# A helical minibinder against elongation factor 1-beta

Our starting design is a 92-residue minibinder that rests mainly its second and third helices against elongation factor 1-beta from a DPANN group archaeon. Every structure and outcome here is a computational prediction, and none comes from an assay.

Target: MTNILLTLKILPKHPEVDMEQLRKQTELIVDEFGAKLLKTEEEPMAFGLKALKIIVTFKEEDNPNVDILEEKLQALEMVSSTEVTDIRRAFG

Starting design: SRRASRMLNQYIEFFEMAIEEVRGMRSASELEAARKAALAFIIANSEPLQRELAKLSPREVEGLRGKLERLRELIGEVFRLIEEKRRAAERQ

Predicted structure:
Amino acid sequence: MTNILLTLKILPKHPEVDMEQLRKQTELIVDEFGAKLLKTEEEPMAFGLKALKIIVTFKEEDNPNVDILEEKLQALEMVSSTEVTDIRRAFG
Amino acid sequence: SRRASRMLNQYIEFFEMAIEEVRGMRSASELEAARKAALAFIIANSEPLQRELAKLSPREVEGLRGKLERLRELIGEVFRLIEEKRRAAERQ
Repeated sequence: MTNILLTLKILPKHPEVDMEQLRKQTELIVDEFGAKLLKTEEEPMAFGLKALKIIVTFKEEDNPNVDILEEKLQALEMVSSTEVTDIRRAFG
Repeated sequence: SRRASRMLNQYIEFFEMAIEEVRGMRSASELEAARKAALAFIIANSEPLQRELAKLSPREVEGLRGKLERLRELIGEVFRLIEEKRRAAERQ
């Protein structure tokens, strides 16, 4: 059994977005998608702007449509953009 | 520190002008373009500023605190103004 680790970077619309609320909404979307949210991390960028970095895992054999996950995240009112920054297999 | 101070002055002027421009905007499309442009400015200018600040001692950075705080205030103001006007335009 091989798990896929998917790293996404979520850019809020502006620096004053409530990052805790964004995290909670992201958790709900990842759960609805059927994946596990392994880690969330606020990544400071500049001038008070932070990105939310998340690591999501799912089984490779399940082969979920990652584009749907991105679409749902991008549809959040407080999100400007999303980007997949890494995809890899977990060994062990 | 003179380079970092000059950069901060330039960024402060940019956002002071951006606030004036946004005050004159009425359409949702203009306001969304302004939001994207302001966010892009922040992202593009974060690394150059961070690089200059990293050259400074903590005491020198403290000397720039007033400008850093002013810049953060202006960025917050421009995004709050954009968001307020976008909501008003979308209700029409």

On binder helix 2, Leu39, Ile42 and Ile43 cover a patch of target strands formed by Leu11, Met45 and Leu49. Side chains from all three helices surround the target's Phe47, in a neighbouring loop. Helix 3 also meets the target loop running from Lys13 to Glu16. All edits are to the binder.

## The strand patch and its neighbours

How does A28L+I43L alter the way the binder recognises the target?

Result: Predicted recognition worsens. Binder Ala28, on helix 2, has no lasting contact with the target, whereas Ile43 lies against the target's Leu11 and Met45. The candidate cannot be placed reliably. Moving the side chain's branch point at 43 may spoil the fit, though either edit could be responsible.

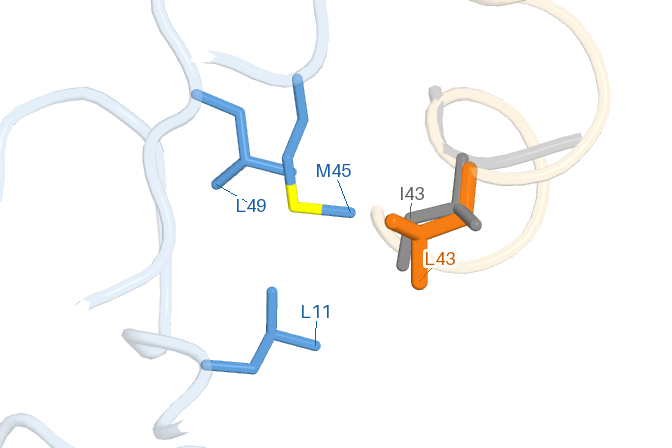
I43L is overlaid on the earlier pose, with the old side chain gray, the new one orange and target Leu11, Met45 and Leu49 blue. Only one of the repeated predictions is pictured each time, with dashes for its possible hydrogen bonds; the text goes by what most predictions agree on, which may be fewer bonds.

Is Q50F+F79Y predicted to improve on the best design so far?

Result: No, it is a step backward. Binder Gln50, on helix 2, only grazes target Met45, while Phe79, on helix 3, rests on target His14 and Pro15. No convincing binding arrangement emerges after the edits. Tyrosine's added hydroxyl may be hard to accommodate, as may the new ring at 50.

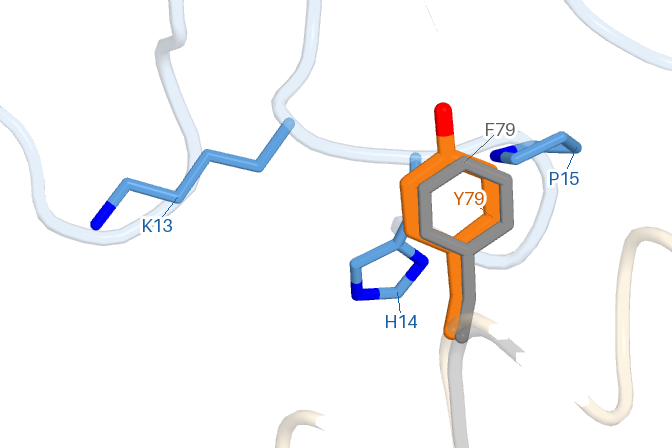
F79Y is overlaid on the earlier pose beside target Lys13, His14 and Pro15.

Is L39Y+R86Y the better binder here?

Result: No, it is predicted to be worse. Binder Leu39 nestles among target Leu11, Lys13 and Leu49, and binder Arg86, on helix 3, holds a positive charge near that same lysine. Any relief from removing the charge may be outweighed by crowding at 39, but the candidate's placement is too uncertain to tell.

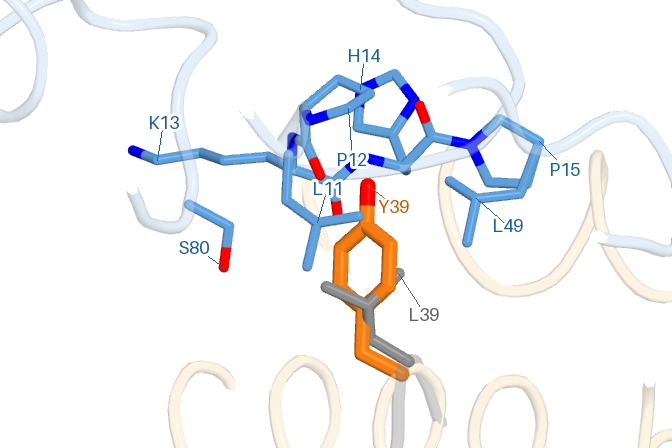
L39Y is overlaid on the earlier pose among target Leu11, Lys13 and Leu49.

What does I42L+I43V do to binding?

Result: It enhances predicted binding, and both edits are carried forward. Binder Ile42 touches target Phe47 and Leu49, whereas its leucine replacement meets target Pro15. The smaller Val43 keeps target Met45 but lets go of Leu11. Perhaps the reshaped pair seats helix 2 more comfortably, although the contacts alone do not explain the gain.

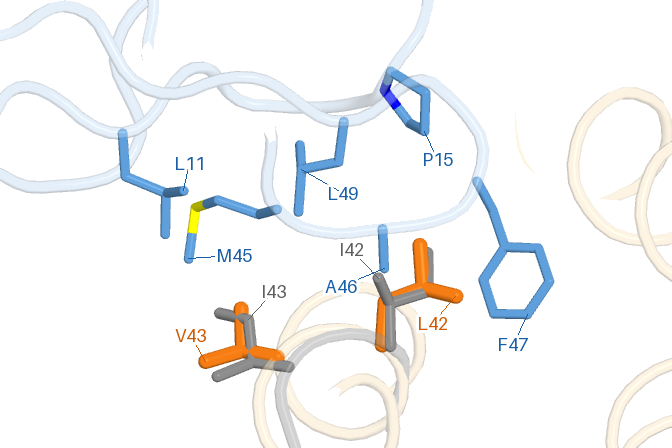
I42L+I43V is shown with target Leu11, Pro15, Met45, Phe47 and Leu49.

Is L39W+L49Q a poorer binder than the best design so far?

Result: Yes, it is predicted to be poorer, and it finds no dependable position. Tryptophan may overfill the space of binder Leu39. Meanwhile the binder's own Leu49, which leans from helix 2 onto target Phe47, becomes a polar amide, probably a less suitable partner for that ring.

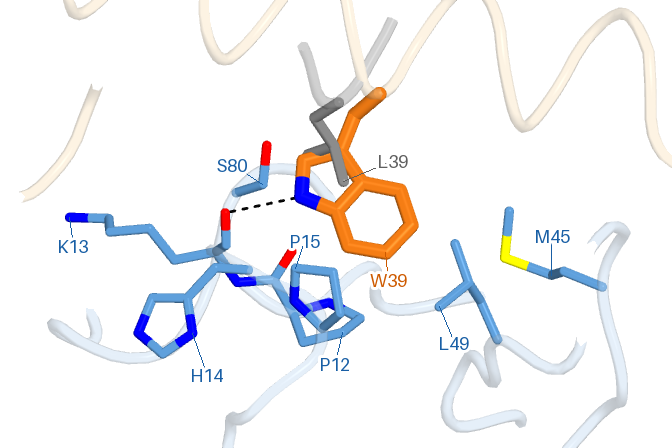
L39W is shown with target Lys13, Pro15, Met45 and Leu49.

Does L39F+R72Y give better affinity than the best design so far?

Result: No, predicted affinity is far poorer. Binder position 39 again receives a ring, as does position 72 on helix 3, where arginine lies against target Phe47. Rigid rings may fit badly where aliphatic chains did the packing, but there is no trustworthy complex to inspect.

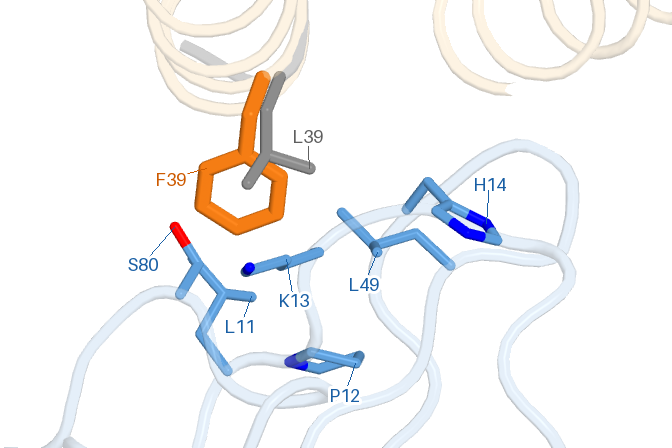
L39F is overlaid on the earlier pose near target Leu11, Lys13 and Leu49.

How does I75S+F79Y alter recognition?

Result: Computed recognition worsens greatly, leaving the binding geometry unresolved. Binder Ile75, on helix 3, gives target Phe47 a nonpolar surface that a small, polar serine probably cannot replace. Tyrosine at binder position 79 features in another setback, though never on its own.

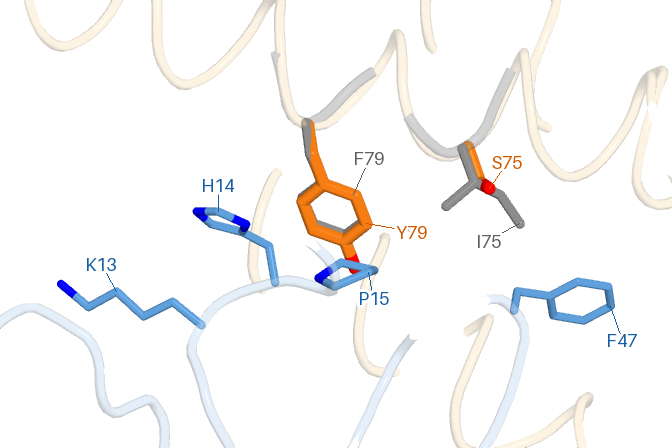
I75S+F79Y is overlaid on the earlier pose with target His14, Pro15 and Phe47.

Should we expect L39N+F79M to improve on the best design so far?

Result: No, it is a large predicted step backward, with no reliable placement. Asparagine is near leucine in size but brings polarity to target Leu11 and Leu49, while methionine removes the flat ring facing target His14 and Pro15. Either change could weaken the packing.

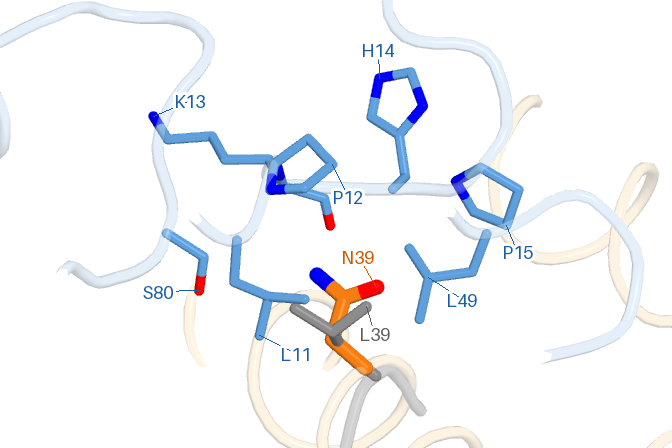
L39N is overlaid on the earlier pose beside target Leu11, Lys13 and Leu49.

## Helix 3 and the target's loops

Is L68Y+V78A the better binder here?

Result: Yes, it is predicted to be far better, and both edits are kept. Neither Leu68 nor Val78, on binder helix 3, steadily touches the target, and nor does the new Ala78. Tyr68, however, reaches target Phe47, touching it and hydrogen bonding to its backbone. On helix 2, binder Asn45 now meets Phe47 too, and binder Ser46 gains contact with target Met45 and a hydrogen bond to the backbone of target Ala46. Tyrosine's reach and hydroxyl are the likelier explanation, though Ala78 may help indirectly.

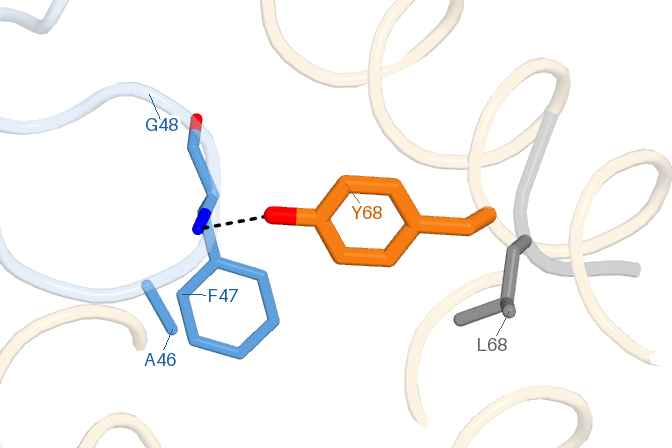
L68Y is shown with target Ala46, Phe47 and Gly48.

What does A4V+G76H do to binding?

Result: It severely impairs predicted binding. Binder position 4, on helix 1, stays out of steady contact. Gly76, on helix 3, only brushes target Glu16, while histidine presses against it and forms a hydrogen bond. Yet binder Tyr11 and Asn45 lose target Phe47, and binder Ser46 loses its hydrogen bond. The local gain seems to come at the expense of the wider fit.

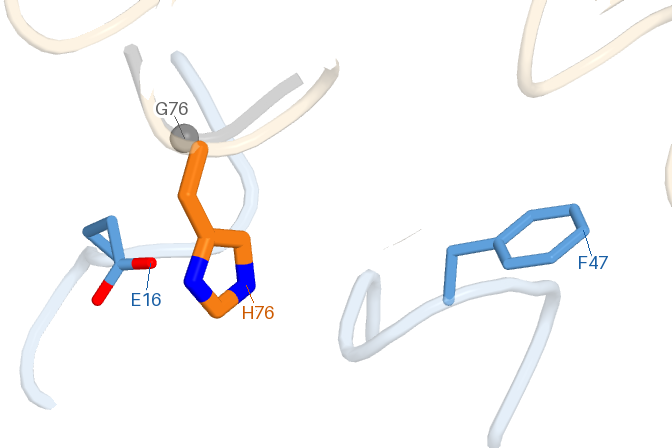
G76H is shown with target Glu16 and Phe47.

Is Q50E+G76H a poorer binder than the best design so far?

Result: Yes, far poorer in the prediction. Binder Gln50 by now rests on target Ala46, a contact that glutamate gives up. His76 again bonds to target Glu16, but binder Tyr11 loses target Phe47, and binder Leu42 trades target Pro15 and Phe47 for Leu49. The repetition suggests that histidine disturbs how the helices sit.

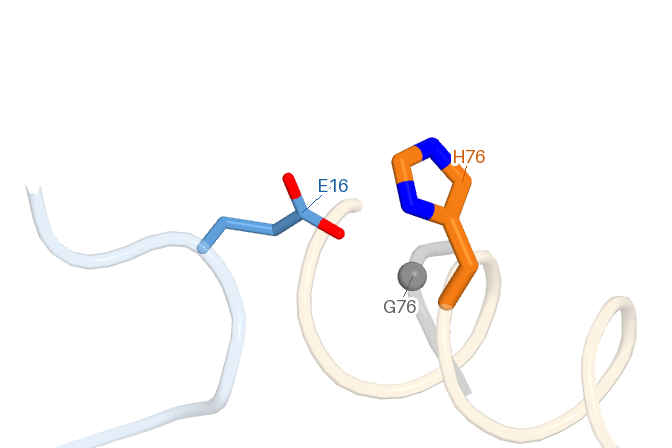
G76H is shown beside target Glu16.

Does Q50E+R72I give better affinity than the best design so far?

Result: No, modelled affinity is much poorer. Binder Arg72 at this stage both lies against target Phe47 and hydrogen bonds to its backbone, and the short, nonpolar isoleucine does neither. Binder positions 46 and 50 lose their packing against target Ala46, and the whole binder shifts. Both edits may contribute.

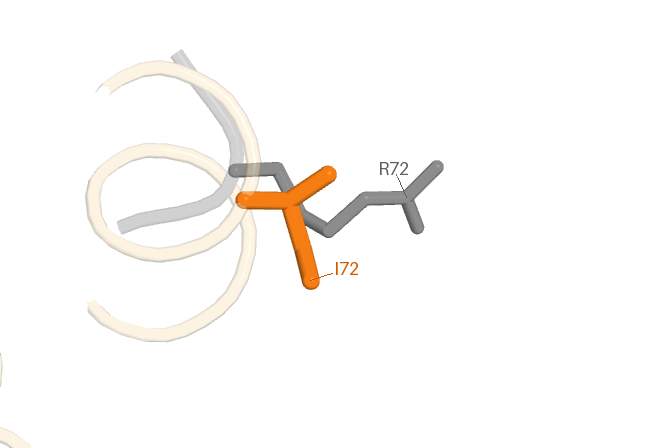
R72I is shown with the old binder overlaid on the new pose and no target residue near enough to draw.

## Around the target's Met45 and Ala46

How does V43F+L71I alter recognition?

Result: Predicted recognition worsens sharply. Binder position 71, on helix 3, touches target Phe47 with either side chain. Binder Val43 currently meets target Leu11 and Met45, and phenylalanine extends to target Leu49 as well. But binder Leu39 loses target Leu11 and Leu49, and binder Leu42 moves from target Pro15 to Leu49. The large ring appears to displace its neighbours.

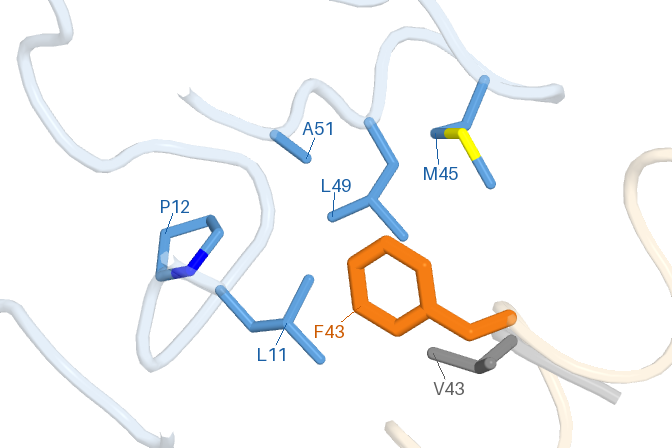
V43F is shown among target Leu11, Met45 and Leu49.

Is Q50V+L71A predicted to be an improvement?

Result: No, it is roughly equal to the best design so far, and neither edit is kept. Binder Val50 scarcely reaches target Ala46, while Ala71 still touches target Phe47. Binder Leu42 swaps that ring for target Leu49, binder Asn45 loses it too, and binder Arg72 loses its hydrogen bond. The contacts do not explain why these losses cost so little.

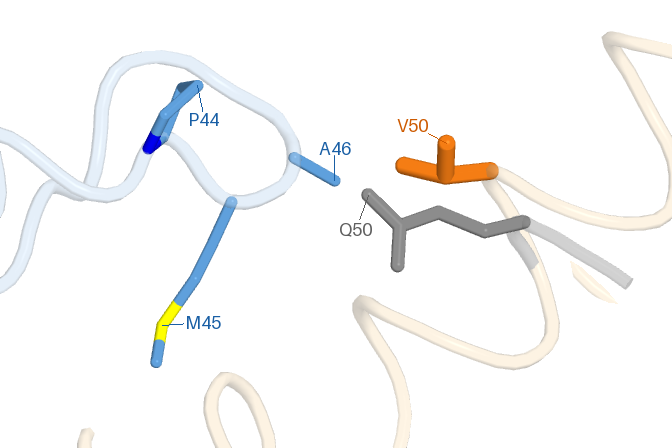
Q50V is shown with target Pro44, Met45 and Ala46.

## Beside the target's Glu16

Is A4V+G76N the better binder here?

Result: Yes, it is predicted to be better, and both edits are carried forward. Binder Val4 makes no steady contact, while Asn76 settles against target Glu16. Binder Ile75 leaves target Pro15, and binder Arg80 stops packing against Glu16 but keeps its salt bridge. This candidate differs from A4V+G76H only at 76, so asparagine is clearly favoured over histidine, perhaps because the smaller amide fits without disturbing the contacts around target Phe47.

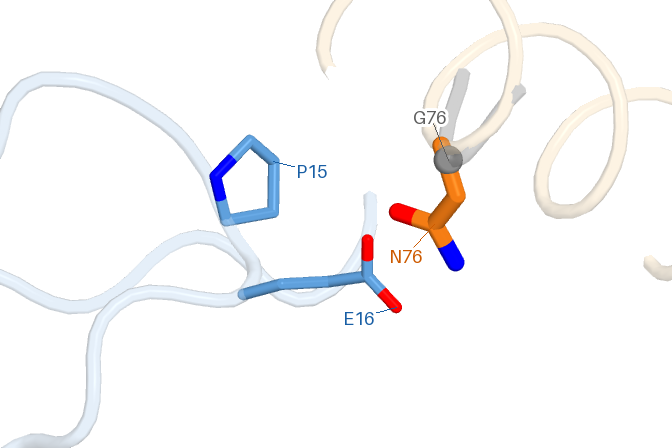
G76N is shown with target Pro15 and Glu16.

What does N76K+R80E do to binding?

Result: It impairs predicted binding. Binder Lys76 still touches target Glu16, but replacing Arg80, a turn further along helix 3, removes the salt bridge, and Glu80 finds no steady partner. A positive charge at 76 apparently cannot make up for reversing the one at 80.

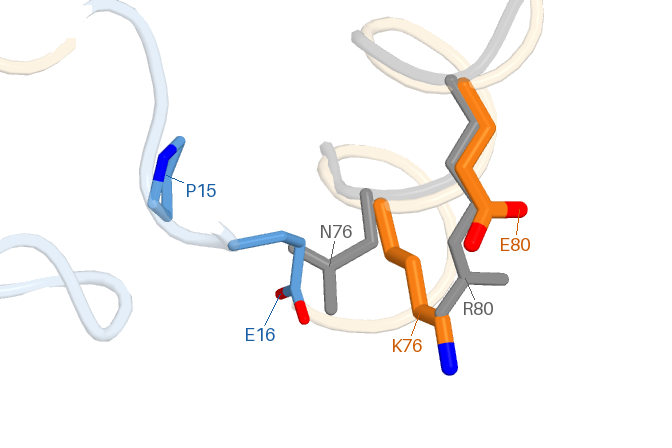
N76K+R80E is shown with target Pro15 and Glu16.

## The whole interface

The best design overall carries A4V+I42L+I43V+L68Y+G76N+V78A. It is predicted to bind far better than the start, and its interface is modelled with confidence.

Final design: SRRVSRMLNQYIEFFEMAIEEVRGMRSASELEAARKAALAFLVANSEPLQRELAKLSPREVEGLRGKYERLRELINEAFRLIEEKRRAAERQ

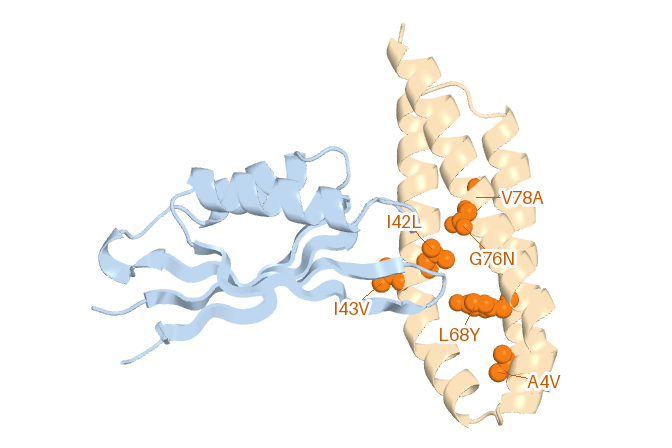
The final complex shows the target in pale blue and the binder in pale orange, with side chains that differ from the start as orange spheres.

What does this target want? The predictions favour enclosing its Phe47 with binder side chains such as Tyr11, Leu42, Leu49 and Ile75, while binder Ser46, Tyr68 and Arg72 hydrogen bond to the target backbone at Ala46 and Phe47. Over the strand patch they favour modest aliphatic residues, leucine at binder position 39 and valine at 43. Along the target's His14 to Glu16, they favour the binder's nonpolar Phe79 ring, compact Asn76 and positively charged Arg80.

Because edits come in pairs, individual blame is mostly inferred. Still, the predictions argue against rings or asparagine at binder position 39, a ring at 43, histidine at 76, glutamate at 50 or 80, replacing Arg72 or Phe79, and polar substitutes at 49 or 75. They favour a new contact chiefly when it leaves the surrounding packing in place.